# Designing a minibinder against a Bacteroidota sugar epimerase

The target is a sugar epimerase from Bacteroidota. Its binding site is a largely hydrophobic stretch of β-strands, bordered by loops and charged side chains. The binder has 76 residues and meets the site with two helices joined by a loop. All structures and outcomes here are model predictions, not experimental results.

Target sequence: MDIPRIIEGGKYTDERGALFYNNDFVLQNIRRIYCLENTDTELIRGWTGHKIERRWFSAICGSFILRLIKINDWENPAEDSDILEFELNADKLDVLYMPAGYASAIQANERNSKLMIMVDHLLGEVEDDYRFQINYFKKLLR

Starting binder: GGPTLEQQLEEAQQQQQMQFMKLVEVMPAMNEAGNGKSSKALDKAFDEAMDAFQKANQKYVEVAEELKEAQKKKNQ

Predicted structure:
């Protein structure tokens, strides 16, 4: 079963400086890359779902909470769906993997945080952008 | 002659990895400079590194597709 997970990276520091690394993350599937910035901690970007595309997230600056929901019915998702939460910060090179079939909501924990997003499909290669209102999934609002 | 598609793919993959690591190297300075201390030069360095990574990734994808198409033609 393919589920969201943190691909844990690391940081090595010596007299020369710091080396950020992730020995378990490979770039061979990545076809599109972009970066977003949340200037405040109030904005929530989402919900955005993908049936086909896989995504990988890494905080380059600051920190984020990523909330993920498995979508089992794309026409009428369950409003009481459970929400998975993952924290990403730029202290080491962690990468959050999100499989196909999930929707995400992205919120910064620090001002001016930057999140790199990598996708295994080119923009426009598939019609795969499904949007839901922020208040659609009731467990986020509690 | 010139490099084979396989050699071009290997070179593009090495460039993709190198540009990714160069982008990661900007992270410590970005984090120390955050909260309004970010300089215009540091912002520009980040944007240039991101652009370079995107371009190297696009080149890798292009060569991979060309090799895939060339292999299909040989198998026909």
């Amino acid at each position: 079963m393919d589920i969201p997970r943190i691909i844990e990276g690391g940081k090595y520091t010596d007299e020369r400086g710091a080396l950020f690394y992730n020995n378990d993350f490979v770039l061979q599937n990545i076809r599109r890359i972009y970066c977003l910035e949340n200037t405040d901690t109030e904005l929530i970007r989402g919900w955005t779902g993908h049936k086909i595309e896989r995504r990988w997230f890494s905080a380059i600056c600051g920190s984020f909470i990523l909330r993920l929901i498995k979508i089992n019915d794309w026409e009428n998702p369950a409003e009481d769906s459970d929400i998975l939460e993952f924290e990403l910060n730029a202290d080491k090179l962690d990468v959050l993997y999100m499989p196909a079939g999930y929707a995400s909501a992205i919120q910064a924990n620090e001002r001016n945080s930057k999140l790199m997003i990598m996708v295994d499909h080119l923009l426009g290669e598939v019609e795969d952008d499904y949007r839901f209102q922020i208040n659609y999934f009731k467990k986020l609002l509690r | 002659g010139g490099p084979t598609l396989e050699q071009q793919l290997e070179e593009a993959q090495q460039q993709q990895q190198m540009q990714f690591m160069k982008l990661v190297e900007v992270m410590p300075a970005m984090n120390e400079a955050g909260n309004g201390k970010s300089s215009k030069a540091l912002d520009k360095a980040f944007d240039e590194a991101m652009d370079a990574f995107q371009k190297a990734n696009q080149k890798y994808v292009e060569v991979a597709e060309e090799l895939k198409e060339a292999q299909k033609k040989k198998n026909q």

The site centers on target Phe20, Ile33, Ile60 and Met116, flanked by Leu27 and Leu93. At the start, binder helix 1 presents Phe20, Leu23, Val24 and Met27 to this surface. Helix 2 adds Phe46, Met50 and Phe53, along with backbone-directed hydrogen bonds and a salt bridge to target Arg31.

## 1. Met27 to Trp, Asn57 to Trp, Val61 to Phe

For the binder carrying these substitutions, predicted association is strongly disfavored relative to the starting design. Originally, binder Met27 lies against target Phe20, Ile60 and Ala90, Asn57 hydrogen-bonds to the backbone of target Ile30 and Arg31, and Val61 touches Arg31. The mutant cannot be placed reliably. Its rings may be too bulky, but none can be blamed individually.

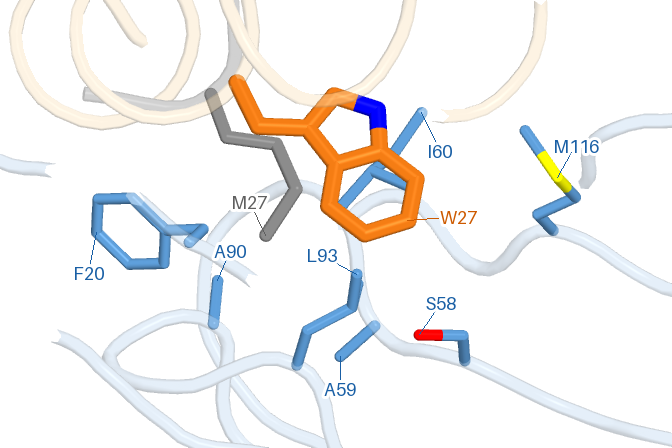
Met27 to Trp near target Phe20, Ile60 and Ala90, with the old side chain gray, the new one orange and target residues blue. Here and below, any dashes link polar atoms that lie close in one sampled model; the description keeps to bonds found in a majority of the models.

## 2. Asn35 to Pro

The Pro35 form is predicted to grip the target more tightly, and becomes the current lead. Asn35, in the binder's loop, has no lasting contact, whereas proline rests against target Gly62, Glu110 and Asn112. Binder Asn31 trades its hydrogen bond to target Gly62 for contact with Ala90, and binder Phe20 and Met30 lose some packing. Proline's ring probably holds the loop in a shape that suits this edge of the site.

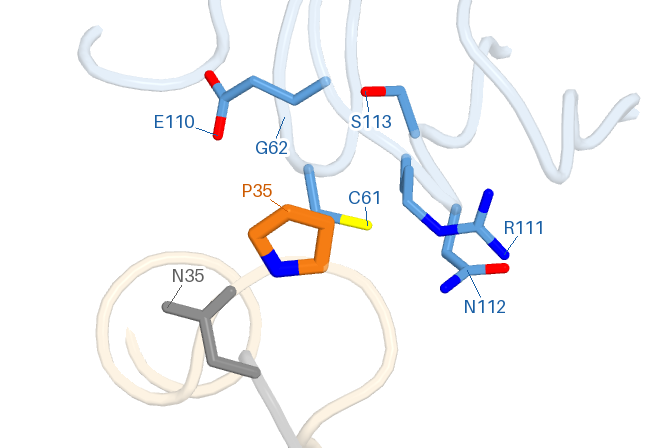
Asn35 to Pro near target Gly62, Glu110 and Asn112, with the old binder laid onto the new pose.

## 3. Phe20 to Val, Pro28 to Met, Met50 to Val

The computed call on this combination is strongly unfavorable for binding. Binder Val20 keeps target Leu27 but loses Phe25, and Met28 keeps target Phe20 but loses Ala18. Binder Met50 reaches target Cys35 and Met116, while Val50 only grazes Ile33. The valines may be too short, and a new salt bridge from binder Asp43 to target Lys114 does not rescue the mutant.

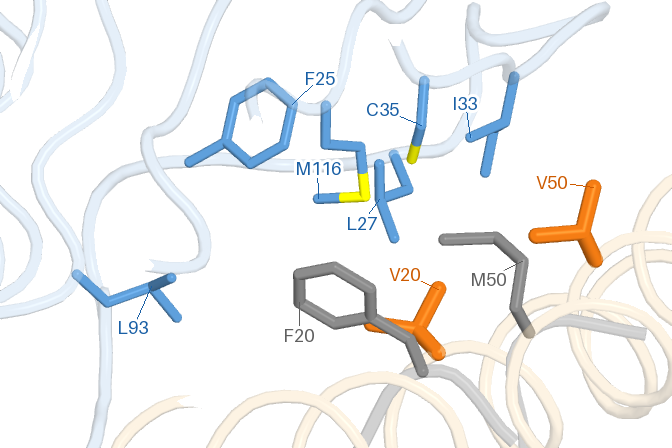
Phe20 to Val and Met50 to Val near target Phe25, Leu27, Cys35 and Met116.

## 4. Phe53 to Tyr

There is reason to expect that Phe53 to Tyr makes binding much weaker. In the current lead, the ring sits against target Leu27 and Ile33; with tyrosine, no dependable pose emerges. The only addition is a hydroxyl, which probably finds neither room nor a polar partner among these aliphatic side chains.

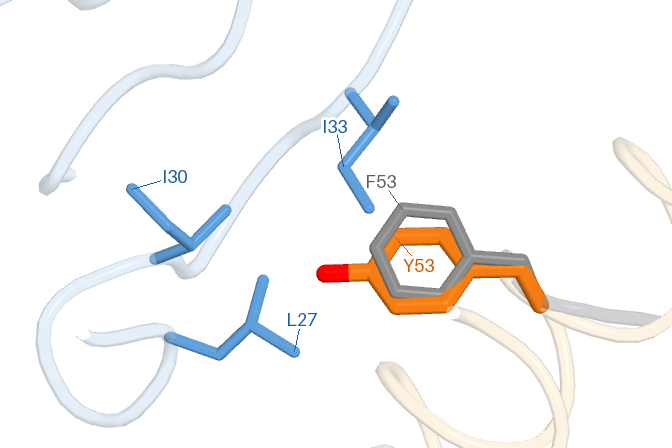
Phe53 to Tyr, laid onto the earlier pose, near target Leu27, Ile30 and Ile33.

## 5. Met30 to Tyr, Pro35 to Gln, Gln54 to Trp

Modeling suggests that these substitutions cost the binder much of its affinity. Binder Met30 makes only glancing contact beforehand, but Pro35 seats the loop and Gln54 hydrogen-bonds to the backbone of target Ile33. The mutant's placement is uncertain. Losing either the proline or the Gln54 amide could explain the result, as could the added bulk.

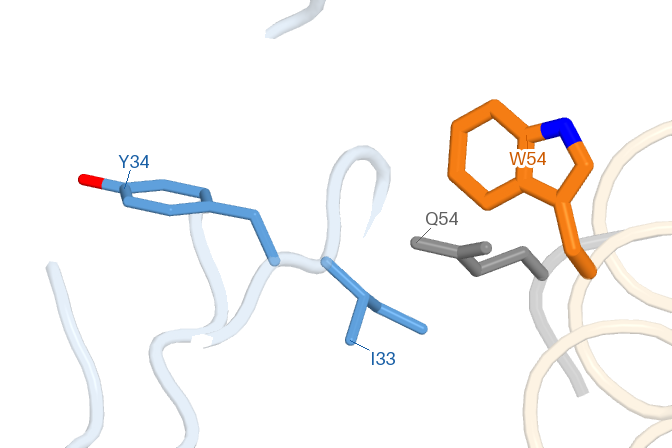
Gln54 to Trp, laid onto the earlier pose, near target Ile33 and Tyr34.

## 6. Pro35 to Ile

With Pro35 to Ile, predicted association is strongly disfavored relative to the current lead. Proline's fit against target Gly62, Glu110 and Asn112 gives way to a poorly defined complex. Isoleucine is also nonpolar, so proline's advantage seems to lie in its shape or backbone restraint.

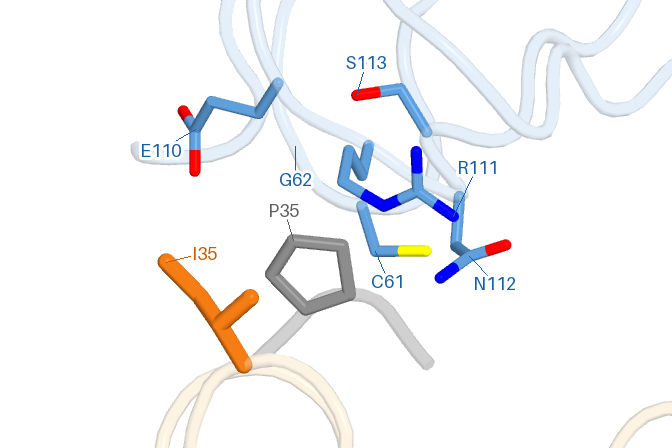
Pro35 to Ile, laid onto the earlier pose, near target Gly62, Glu110 and Asn112.

## 7. Val24 to Phe, Phe46 to Tyr, Phe53 to Met

This form is expected to grip the target less tightly. Binder Phe24 keeps valine's contacts with target Phe20 and Leu93 and adds Ile60, while binder Gln17 gains hydrogen bonds to the target backbone. However, Tyr46 loses target Cys35, Met53 loses target Leu27, and binder Met27 leaves target Phe20. The losses appear to outweigh the gains.

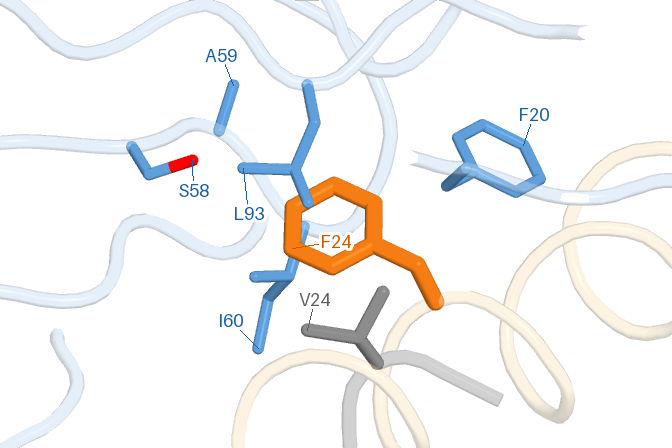
Val24 to Phe near target Phe20, Ile60 and Leu93.

## 8. Pro28 to Asp, Phe46 to Ile, Phe53 to Ile

The predicted effect of this set on binding is strongly unfavorable. In the current lead, Pro28 touches target Ala18 and Phe20, Phe46 covers target Cys35, Ile60 and Lys114, and Phe53 spans target Leu27 and Ile33. The mutant has no convincing docked arrangement. A charge beside nonpolar residues and the shorter reach of isoleucine could both contribute.

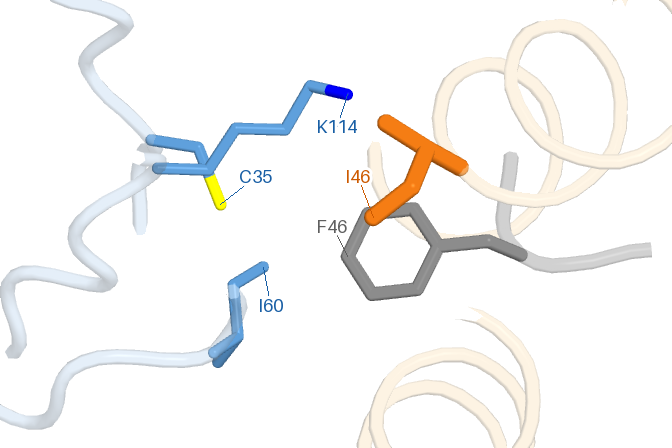
Phe46 to Ile near target Cys35, Ile60 and Lys114.

## 9. Gln13 to Asn, Gln16 to Leu, Gln17 to Met

These substitutions are expected to make binding much weaker. Beforehand, binder Gln13 hydrogen-bonds to target Gln28, Gln16 rests on target Leu27, and Gln17 brushes that same leucine. The mutant's position is unresolved. Replacing amides with nonpolar groups may remove opportunities for hydrogen bonding along this target loop.

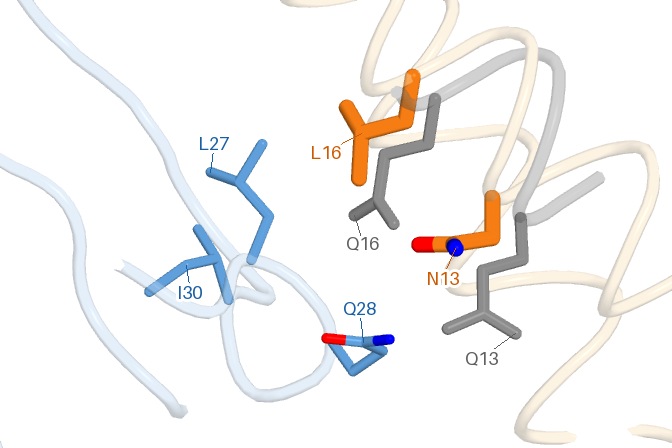
Gln16 to Leu and Gln13 to Asn near target Leu27, Gln28 and Ile30.

## 10. Asn57 to Glu

Modeling suggests a large loss of affinity upon Asn57 to Glu. Asparagine hydrogen-bonds to the backbone of target Arg31 and touches Ile33, while glutamate yields no trustworthy pose. Despite the nearby arginine, a longer, charged side chain probably fits poorly so close to the target backbone and a nonpolar residue.

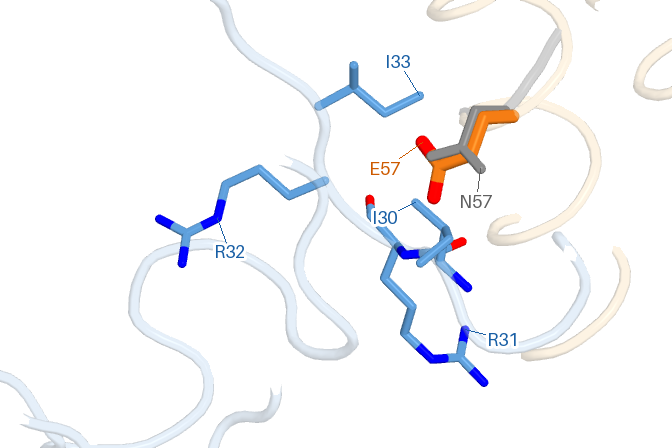
Asn57 to Glu, laid onto the earlier pose, near target Arg31 and Ile33.

## 11. Pro35 to Lys

For the binder carrying Pro35 to Lys, modeled association is strongly disfavored. Lysine gives up proline's contacts with target Gly62, Glu110 and Asn112 and finds no stable partner, even in the acidic Glu110. Binder Met30 gains contact with target Lys114, which apparently cannot make up for the disengaged loop.

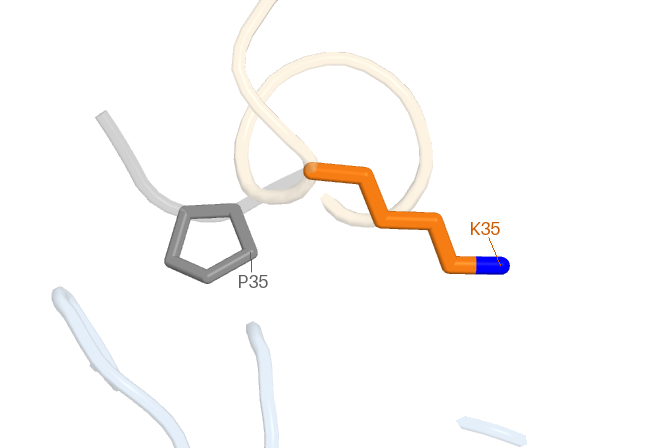
Pro35 to Lys, with the old binder laid onto the new pose and no target residue close enough to draw.

## 12. Phe20 to Asp, Leu23 to Lys, Gln54 to Arg

This form is predicted to hold the target far less tightly. In the current lead, Phe20 lies on target Phe25 and Leu27, Leu23 skims target Met116, and Gln54 bonds to the backbone of target Ile33. The mutant cannot be docked with confidence, plausibly because burying charges against this hydrophobic surface is costly.

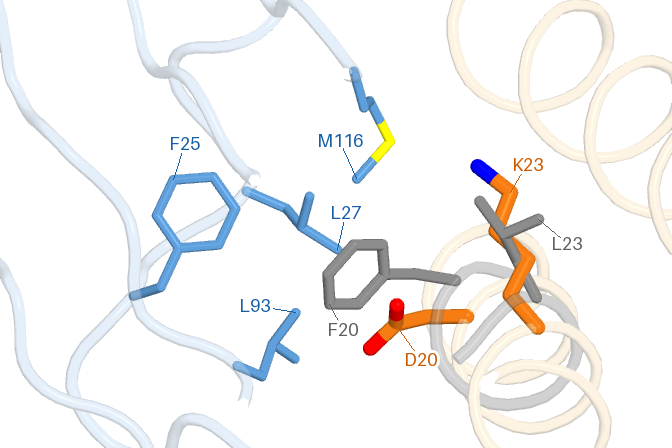
Phe20 to Asp and Leu23 to Lys, laid onto the earlier pose, near target Phe25, Leu27 and Met116.

## 13. Asn57 to Thr

The computed call on Asn57 to Thr is strongly favorable for binding, and this mutant, which retains Pro35, becomes the current lead. Threonine gives up the hydrogen bond to the backbone of target Arg31 and nestles against Arg31 and Ile33. Binder Gln16 also gains a hydrogen bond to the backbone of target Ile30. A compact side chain with a methyl group seems to suit this spot better than an amide.

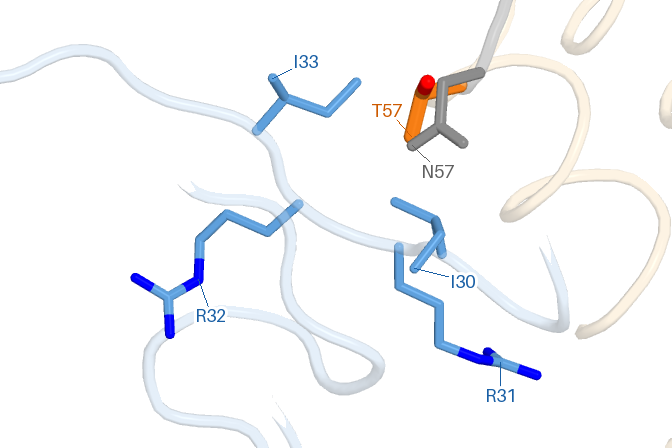
Asn57 to Thr near target Ile30, Arg31 and Ile33.

## 14. Pro28 to Phe

There is reason to expect much weaker binding with Pro28 to Phe. Both residues touch target Ala18 and Phe20, so the local contacts do not explain it. Elsewhere, binder Met27 leaves target Phe20 and Leu93 for Met116, and binder Gln16 loses its bond to target Ile30. The larger ring may shift how helix 1 sits.

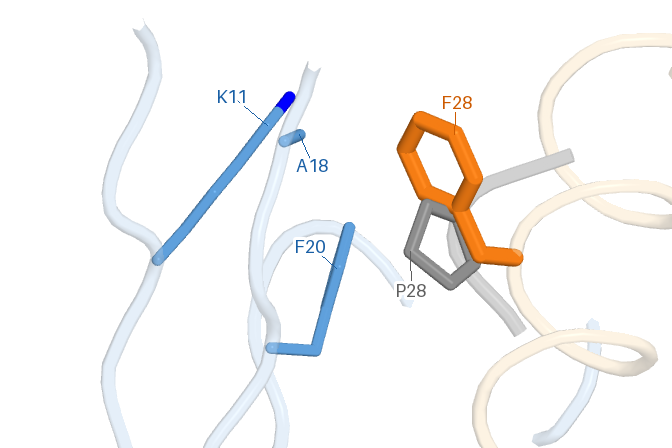
Pro28 to Phe near target Lys11, Ala18 and Phe20.

## 15. Met30 to Leu

Modeling suggests that the binder retains about the same affinity upon Met30 to Leu. Methionine leans on target Ile60, whereas leucine only brushes Ile60 and Cys61, so close packing here probably contributes little. The current lead keeps Met30.

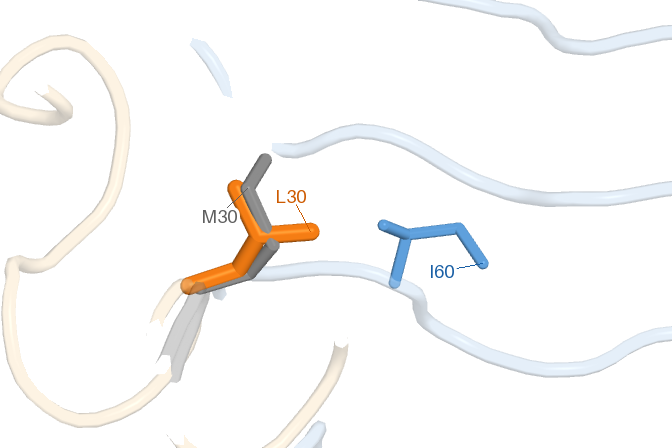
Met30 to Leu beside target Ile60.

## 16. Leu23 to Phe, Phe53 to Leu, Glu65 to Asp

With these substitutions, predicted association is favored over the current lead, and all three are carried forward. Binder Phe23 keeps target Met116 and also reaches Ile60, which binder Phe46 no longer touches. Leu53 keeps target Ile33 but releases Leu27 and Met118. Asp65 preserves the salt bridge to target Arg31 without glutamate's closeness to the like-charged target Glu125. Binder Gln13 also gains a hydrogen bond to the backbone of target Leu27. Better central packing may be responsible, but no substitution can be credited alone.

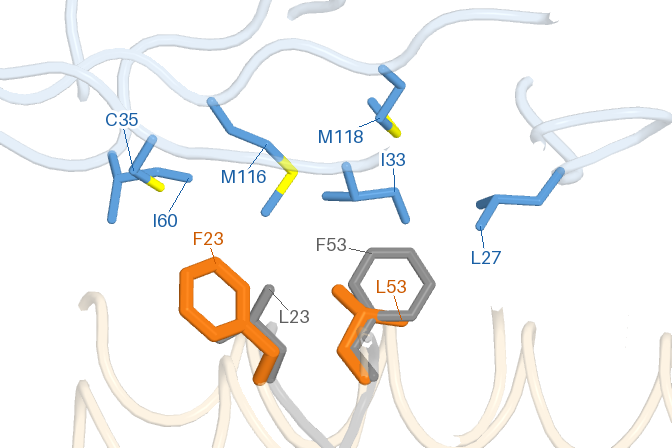
Phe53 to Leu and Leu23 to Phe near target Leu27, Ile33, Ile60 and Met116.

## 17. Gln13 to Asn

The Asn13 form is predicted to grip the target about as tightly as the current lead, which keeps Gln13. Either amide hydrogen-bonds to the backbone of target Leu27. This hints that mutant 9 suffers mainly from its changes at positions 16 and 17, although its background differs.

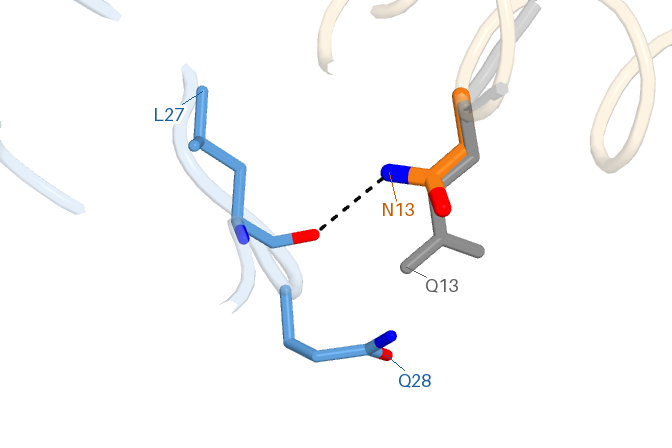
Gln13 to Asn near target Leu27 and Gln28.

## 18. Asp65 to Glu

The predicted effect of Asp65 to Glu on binding is neutral, and Asp65 stays. The salt bridge to target Arg31 persists, though glutamate again approaches target Glu125 and binder Tyr60 loses a hydrogen bond to the backbone of target Asn29. This reversal suggests that the gain in mutant 16 comes mainly from position 23, position 53 or both.

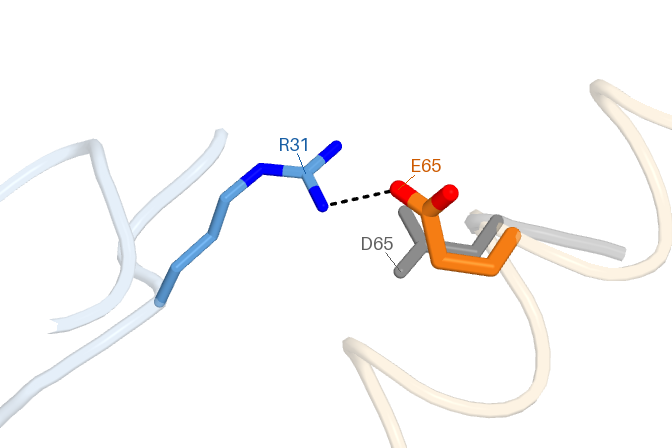
Asp65 to Glu beside target Arg31.

## 19. Asn31 to Leu, Phe46 to Ile, Leu53 to Met

These substitutions are expected to make binding much weaker. Binder Leu31 touches target Phe20 but lacks asparagine's hydrogen bond to the Ala90 backbone. Ile46 loses target Cys35 and Lys114 without finding new partners. Met53 adds target Met116 to Ile33, but binder Met30 and Met50 lose packing. The interface appears to loosen in several places, with no single cause isolated.

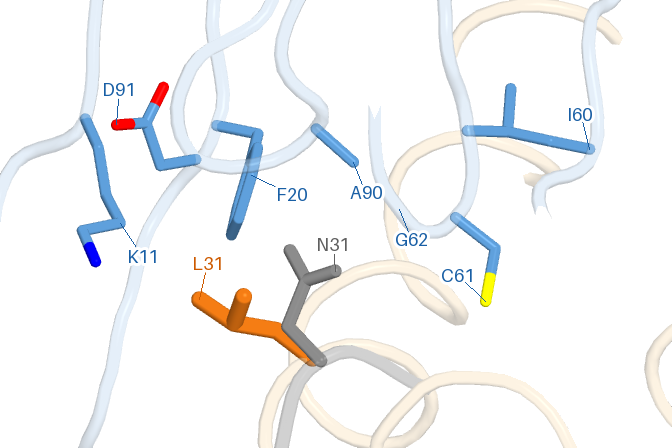
Asn31 to Leu near target Phe20, Gly62 and Ala90.

## Final design

The best design is mutant 16, predicted to bind far better than the start. It carries Leu23 to Phe, Asn35 to Pro, Phe53 to Leu, Asn57 to Thr and Glu65 to Asp, and its interface is modeled with confidence.

Final binder: GGPTLEQQLEEAQQQQQMQFMKFVEVMPAMNEAGPGKSSKALDKAFDEAMDALQKATQKYVEVADELKEAQKKKNQ

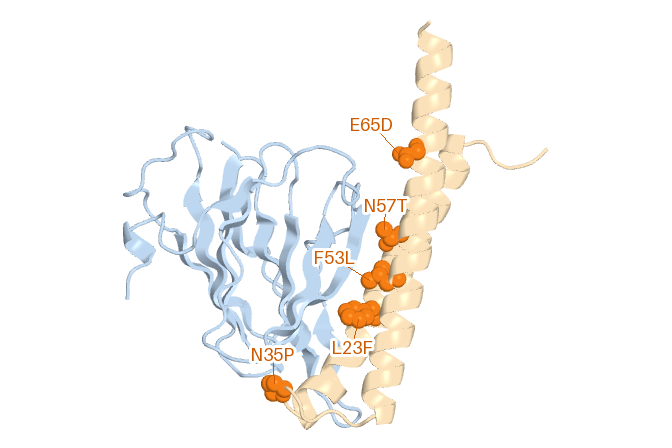
The final complex, with the target pale blue, the binder pale orange and side chains that differ from the start as orange spheres.

## What this target wants from a binder

The predictions favor a hydrophobic center. Binder Phe20, Phe23, Val24 and Met27 cover target Phe20, Phe25, Leu27, Ile60, Leu93 and Met116, while binder Phe46, Met50 and Leu53 cover target Ile33, Cys35 and Lys114. The clearest single-substitution evidence favors compact residues around this center: proline at binder positions 28 and 35, and threonine at 57.

At the rim, the favored design uses amides at binder positions 13, 16, 17, 31 and 54 to hydrogen-bond to the target backbone, and an acid at 65 to pair with target Arg31. Gln or Asn at 13, Met or Leu at 30, and Asp or Glu at 65 fare about equally.

The predictions argue against Phe at 28, Ile or Lys at 35, Tyr at 53 and Glu at 57. On the less certain evidence of combined substitutions, they also disfavor charging the hydrophobic face, shrinking binder Phe20 or Phe46, and crowding the interface with tryptophans.